Tuning a nanobody against a DUF4936 protein

The target is a DUF4936 domain-containing protein from Burkholderiales. The site pairs a helix, bearing both nonpolar and charged side chains, with a neighbouring loop.

Target sequence: MSDDFAALTATLPRSLFVYYRVPLAHQAAAREAINEIQQRLHEEHPGLTTRLMQRADTLEGSPEATWMEVYEHPNGVNAACEARLRDLADALPQGLIGARHVETFCPMASGL

Starting nanobody: EVQLVESGGGLVQAGGSLRLSCVASGISLAGRDLAWYRQPPGNERDWVATIWGTRLLYADSVKGRFTVSRDNAKNTLYLQMNSLEPEDTATYYCWDQALKIWGQGTLVTVSS

This is the structural model for those sequences.
């Protein structure tokens, strides 16, 4: 009886959070490039949701912005989607954006 | 042996125009992601423009003034620079994204 609860431990859907610096002089081009990547991922991975966000409390006069890409899927972002994102991002023009930092999160288990 | 050789730099008055050329040998430029970078005196190399897949991407400071193009028959990448400003003074480099190779550079000086 209790074994069913242990065997049913759910794998929570994981989401990707990708952040980096963008020189202010590159923002229009970077937006075009990231929009292209996200649109291609949408086409290849039905149900994927994407966002592109900017750090709201950037100090005045900063030479760079900080951007956050968010990738979510009801079933979790799978390995194929993550690998595809990596390949597309690796093809970005060198120096267009700063180093990409990838963090993986899933929902807290409470409230299922 | 793959080489990229830039030419077309020189001294020009503000508001003038120049066309830079980057001739490749040892590789066909057709279908490749190719870019122009520039290094202003005393500064780091900075991204200018890229042929990226089917897109042309430009740094904000040059968008509308510079045009990147490729002539497959001449195996040459071009940068048409119009409405030049003193801030465009730099050594301009051609770059192949996949091979990660540079040309030797060509100096552009824009006088006020």
């Amino acid at each position: 009886m209790s074994d069913d609860f242990a065997a049913l431990t759910a794998t929570l859907p994981r989401s990707l959070f990708v952040y980096y610096r963008v020189p202010l002089a590159h923002q229009a081009a970077a937006r075009e490039a990231i929009n292209e990547i996200q649109q291609r991922l949408h086409e290849e991975h039905p149900g994927l949701t994407t966002r592109l966000m900017q750090r709201a409390d950037t100090l005045e006069g900063s030479p760079e912005a900080t951007w956050m890409e968010v990738y979510e899927h009801p079933n979790g972002v799978n390995a194929a989607c993550e690998a595809r994102l990596r390949d597309l991002a690796d093809a970005l023009p060198q120096g267009l954006i700063g180093a990409r930092h990838v963090e993986t999160f899933c929902p807290m288990a409470s409230g299922l | 042996e793959v080489q990229l050789v830039e030419s077309g730099g020189g001294l020009v008055q503000a508001g003038g125009s120049l066309r830079l050329s980057c001739v490749a040998s040892g590789i066909s430029l057709a279908g490749r992601d190719l870019a122009w970078y520039r290094q202003p005196p005393g500064n780091e190399r900075d991204w200018v423009a890229t042929i990226w897949g089917t897109r042309l991407l430009y740094a904000d400071s040059v968008k509308g003034r510079f045009t990147v193009s490729r002539d497959n028959a001449k195996n040459t990448l071009y940068l048409q620079m119009n409405s030049l400003e003193p801030e465009d003074t730099a050594t301009y480099y051609c770059w192949d994204q996949a091979l990660k190779i540079w040309g030797q550079g060509t100096l552009v000086t824009v006088s006020s």

Every structure and every effect on binding described here comes from computation, not from laboratory measurement. Residues are numbered sequentially along each chain, not by an antibody scheme.

At the start, the binder's CDR2 loop lays Trp52 and Leu57 across the target's helix and Pro93, while binder framework residues Tyr37 and Trp47 also reach the target's loop. Each variant is compared with the current lead, the best design so far, beginning with this one.

Following Gln97Asn in CDR3, how does the binder compare with the current lead?

Result: It is predicted to bind far worse. The binder's Gln97 hydrogen-bonds to the backbone of target Leu92. Asparagine keeps the amide but is one carbon shorter, so it may not reach, though the variant's placement is too uncertain to tell.

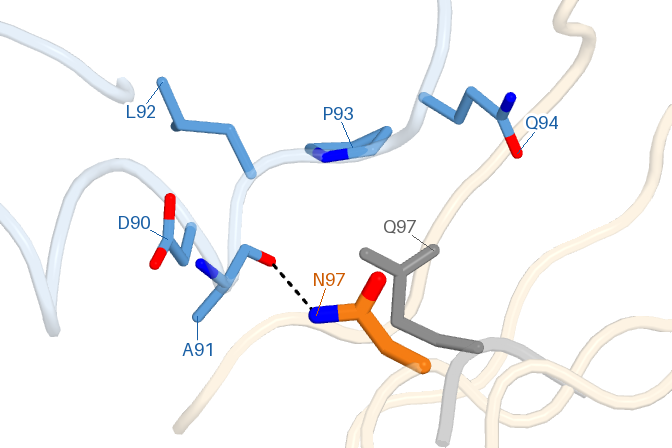
Gln97Asn beside target Asp90 to Gln94, with the old side chain gray, the new one orange and target residues blue. Dashes in these pictures mark polar contacts in a single prediction; a bond that most other predictions lack is treated as absent in the text.

Is the Arg55Asn variant, in CDR2, predicted to improve on the current lead?

Result: No, it is a large step backward. The binder's Arg55 forms a salt bridge with target Glu36, which short, neutral asparagine cannot replace. That loss may explain why no reliable arrangement emerges.

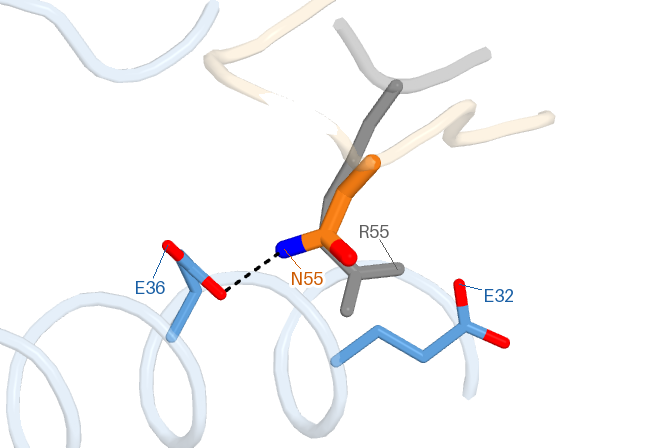
Arg55Asn with target Glu32 and Glu36.

Relative to the current lead, is the Arg55Ile variant a tighter or a looser binder?

Result: Looser, in the prediction. The setback is smaller than with asparagine, but the docking is again uncertain. Isoleucine also offers target Glu36 no positive charge, suggesting a shared cause.

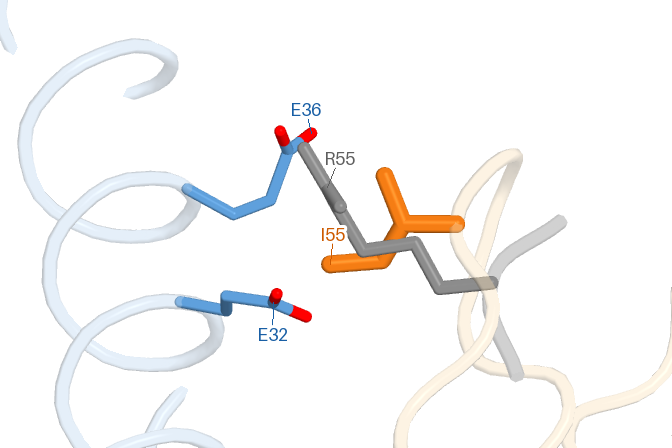
Arg55Ile with target Glu32 and Glu36.

How does binding shift, if at all, with Leu56Thr in CDR2?

Result: Predicted binding shifts sharply downward. The binder's Leu56 only grazes target Glu32, and the variant has no dependable placement, so contacts do not explain the drop. Perhaps leucine supports the shape of CDR2.

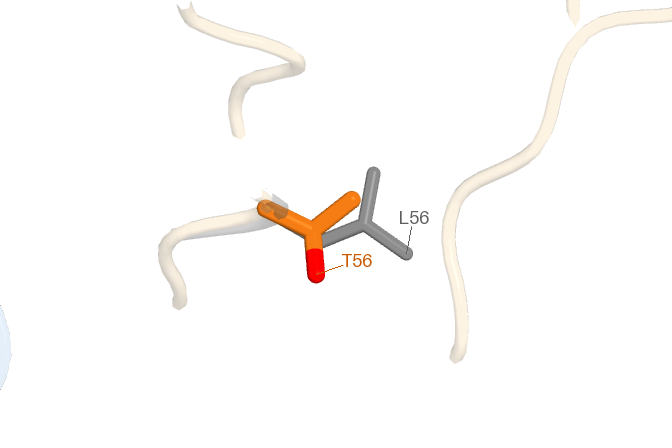
Leu56Thr, with no target residue close enough to draw.

After Lys100Tyr in CDR3, how does the binder measure up to the current lead?

Result: It is modelled to bind much worse. The binder's Lys100 has no consistent contact with the target, yet with an aromatic ring replacing its flexible, charged chain, the complex becomes uncertain. The contacts offer no reason why.

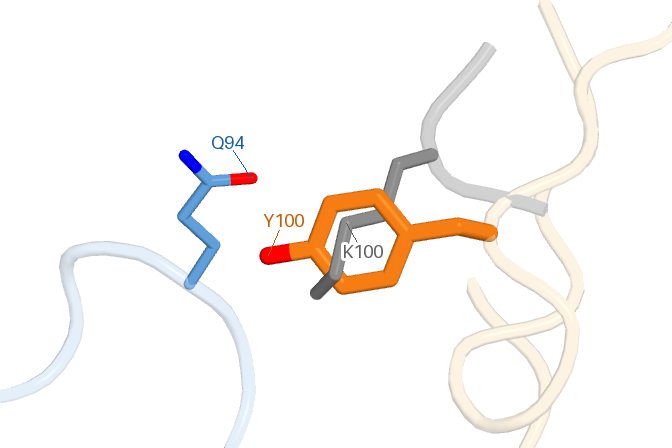
Lys100Tyr with target Gln94.

Would Trp52Met, in CDR2, be an improvement on the current lead?

Result: Yes, a large predicted improvement, and this variant becomes the current lead. The binder's Trp52 rests against target Ala33, Glu36, Ile37, Leu92 and Pro93 and hydrogen-bonds to the backbone of Ala91. Methionine gives up that bond and Pro93 but keeps the rest.

The binder also repositions. Its Asp33 gains a salt bridge with target Arg40, and its Arg55 settles against target Glu32 and Asn35. In exchange, its Tyr37 loses a hydrogen bond and packing with target Gln94, and its Trp47 leaves target His26. A slim, flexible side chain plausibly fits the largely nonpolar patch between helix and loop better than a rigid double ring, letting nearby charges pair up.

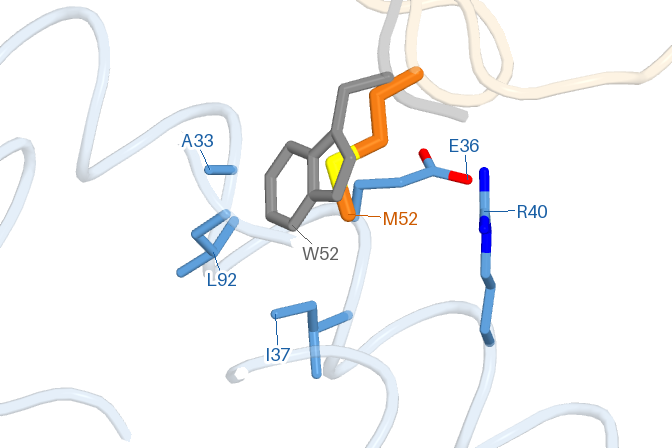
Trp52Met, with the old binder laid onto the new pose, among target Ala33, Glu36, Ile37, Arg40 and Leu92.

With Met52 carried forward, does Arg55Tyr make a tighter or a looser binder?

Result: Much looser, as computed. In the current lead, binder Arg55 lies along target Glu32, Asn35 and Glu36, forms salt bridges with both glutamates and hydrogen-bonds to Gln39. Tyrosine can donate a hydrogen bond but lacks the charge, a likely reason the variant finds no convincing position.

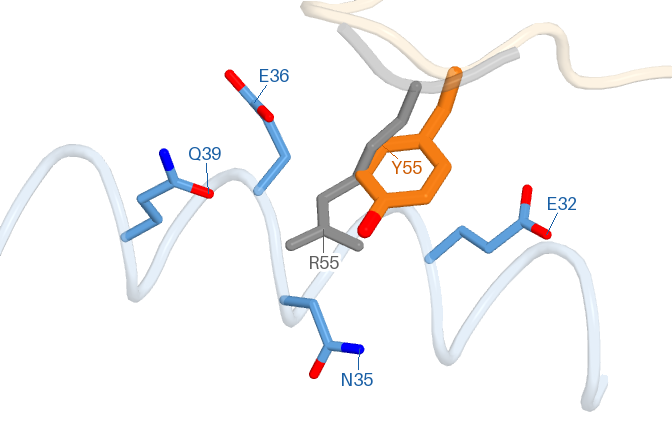
Arg55Tyr with target Glu32, Asn35, Glu36 and Gln39.

Which way, if either, does Gly53Ser in CDR2 move binding?

Result: Steeply downward, according to the prediction. The binder's Gly53 just brushes target Glu36 and Arg40, and the serine variant cannot be placed reliably. Glycine has no side chain and permits unusual backbone angles, and either property could matter here.

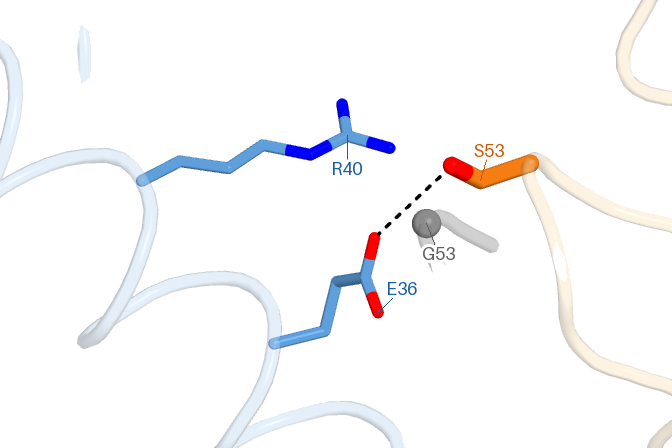
Gly53Ser with target Glu36 and Arg40.

Following Leu57Asp in CDR2, how does the binder compare with the current lead?

Result: It is expected to bind far worse. The binder's Leu57 covers target Ala29, Glu32 and Ala33, whereas the variant has no clear docking. Aspartate would probably put a negative charge against nonpolar alanines and beside a like-charged glutamate.

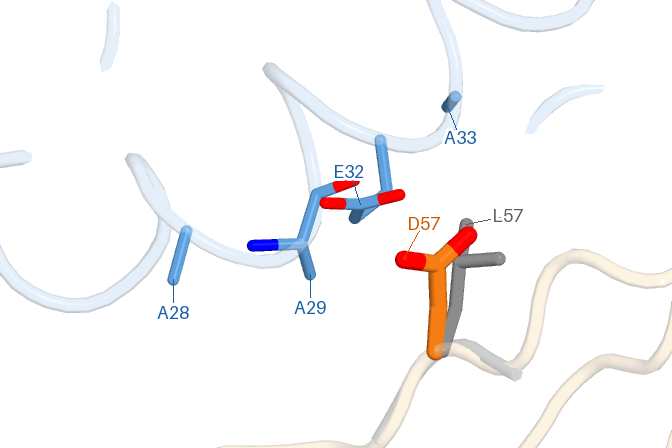
Leu57Asp, laid onto the earlier design's pose, with target Ala28, Ala29, Glu32 and Ala33.

Is Thr54Asn, also in CDR2, predicted to be an improvement?

Result: No, it is roughly equal, and the swap is not kept. Threonine and asparagine both make only glancing contact with target Glu36, so exchanging these small polar residues appears to change little.

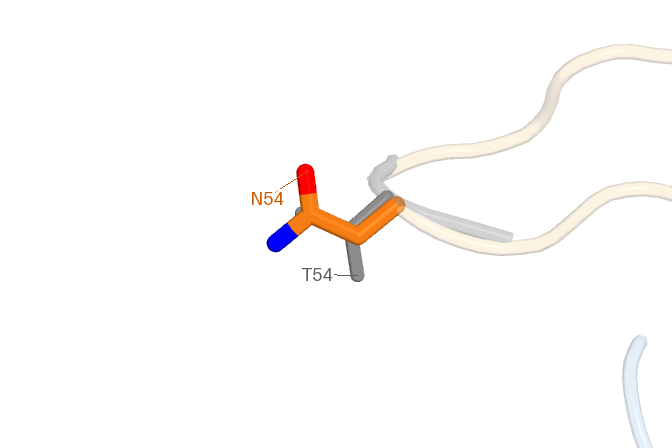
Thr54Asn, with no target residue near enough to be shown.

Is the Gly53Phe variant tighter or looser than the current lead?

Result: Far looser, by prediction. A bulky ring replaces the binder glycine that skims target Glu36 and Arg40, and no trustworthy complex results. Since small, polar serine also fares badly, the position seems to need glycine's compactness or backbone freedom.

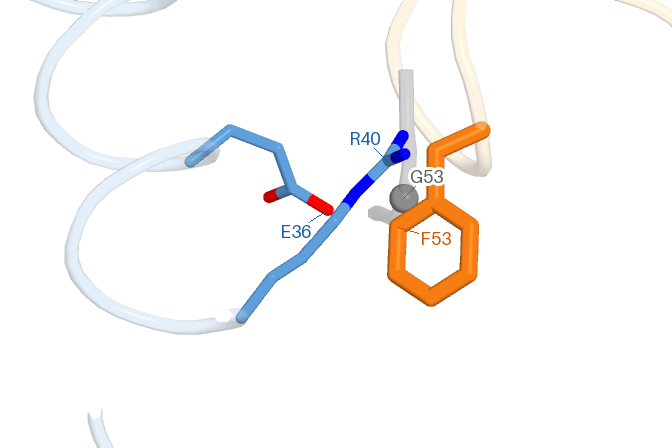
Gly53Phe with target Glu36 and Arg40.

How does binding respond, if at all, to Asp33Ile in CDR1?

Result: Computed binding shifts downward. The binder's Asp33 forms a salt bridge with target Arg40, whereas isoleucine simply leans on Arg40 and Ala91. Elsewhere, binder Gly31 and Gln97 gain hydrogen bonds to target Arg40 and the Asp87 backbone, respectively, and binder Trp95 meets target Ala91. Meanwhile, binder Trp47 loses target Leu96 and binder Met52 loses target Leu92. The new contacts apparently do not repay the lost charge pair and nonpolar packing.

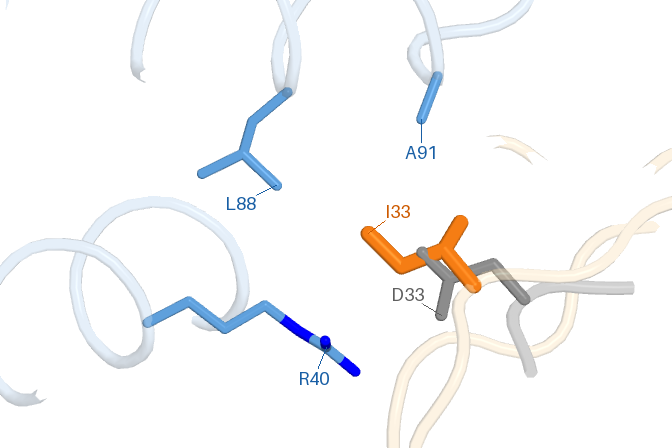
Asp33Ile with target Arg40, Leu88 and Ala91.

After Met52Thr, where does the binder stand against the current lead?

Result: It is predicted to bind much worse. The binder's Met52 reaches target Ala33, Glu36, Ile37 and Leu92, while the variant's position is unresolved. Short, branched and polar, threonine probably cannot fill a patch that both methionine and tryptophan reach.

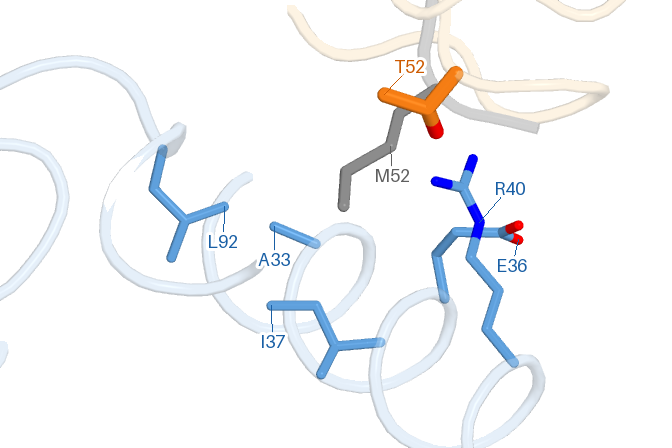
Met52Thr, laid onto the earlier design's pose, with target Ala33, Glu36, Ile37, Arg40 and Leu92.

Does the Arg55Leu variant improve on the current lead?

Result: No, it is a predicted step backward. Leucine sits against target Glu32 and Ala33, without arginine's salt bridges or its hydrogen bond to target Gln39. The binder moves, and its Leu57 gains target Pro93, but its Trp47 loses target Leu96 and its Met52 loses target Ala33 and Leu92. Like isoleucine earlier, leucine costs less than the polar replacements, yet all of them lose ground, which points to the missing charge.

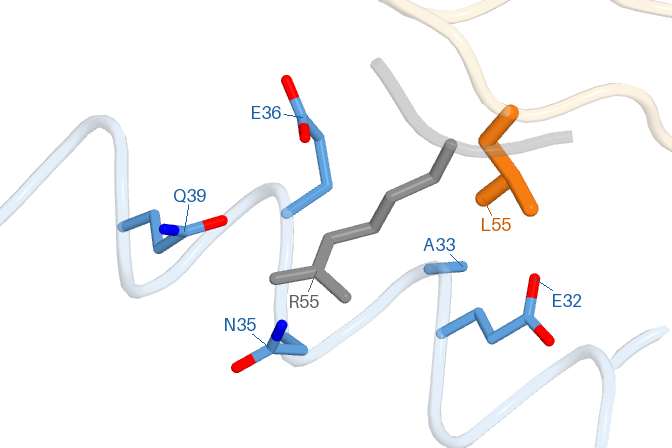
Arg55Leu with target Glu32, Ala33, Asn35, Glu36 and Gln39.

Relative to the current lead, does Thr50Val in CDR2 give a tighter or a looser binder?

Result: Tighter, as modelled, and the swap joins Met52 in the current lead. Both side chains only lightly touch target Pro93, so the contacts do not explain the gain. Valine has nearly threonine's shape, with a methyl replacing the hydroxyl, and may be more at home beside the nonpolar proline ring.

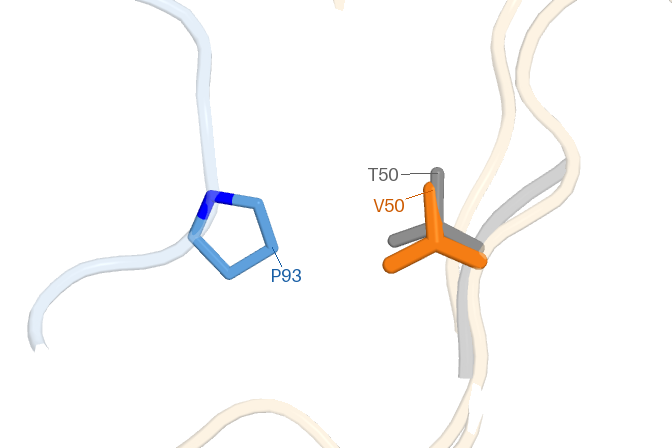
Thr50Val with target Pro93.

How does binding shift, if at all, with the Leu57Phe variant?

Result: It shifts far downward in the prediction. Phenylalanine keeps the binder leucine's contacts with target Ala29, Glu32 and Ala33 and adds Pro93, so no lost contact accounts for the decline. The ring may be too large or rigid to sit comfortably. Taken with aspartate, this suggests that shape matters here as well as nonpolar character.

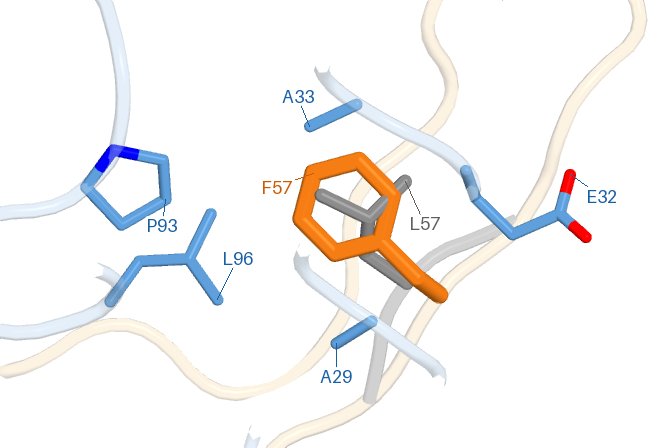
Leu57Phe with target Ala29, Glu32, Ala33, Pro93 and Leu96.

The best design overall carries Trp52Met and Thr50Val. It is predicted to bind far better than the starting nanobody, and its interface is modelled with confidence.

Final sequence: EVQLVESGGGLVQAGGSLRLSCVASGISLAGRDLAWYRQPPGNERDWVAVIMGTRLLYADSVKGRFTVSRDNAKNTLYLQMNSLEPEDTATYYCWDQALKIWGQGTLVTVSS

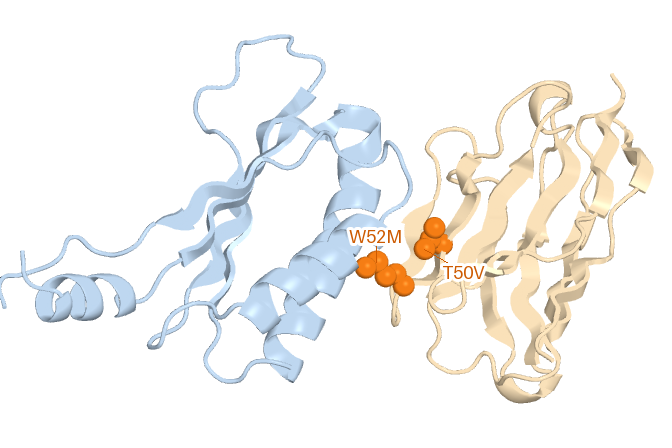
The whole final complex, with the target pale blue, the binder pale orange and the side chains from Thr50Val and Trp52Met as orange spheres.

Against this target, the predictions favor a nonpolar centre flanked by matched charges. At binder position 52 they favor long, flexible methionine, reaching target Ile37 and Leu92, and at 57 a leucine over target Ala29 and Ala33. Beside these, positive binder Arg55 pairs with target Glu32 and Glu36, and negative binder Asp33 pairs with target Arg40. Valine is preferred to threonine at binder position 50. Binder Trp47 against target Pro93 and Leu96, and binder Asp60 against target Ala25, extend the interface, though neither is tested by a swap. Binder Gln97 ends up resting on target Ala91.

The predictions argue against removing the binder's charge at 33 or 55, replacing glycine at 53, using bulky tryptophan or short threonine at 52, putting an acid or an aromatic ring at 57, and shortening Gln97. They also favor keeping binder Leu56 and Lys100, a reminder that a residue with little target contact is not necessarily free to change.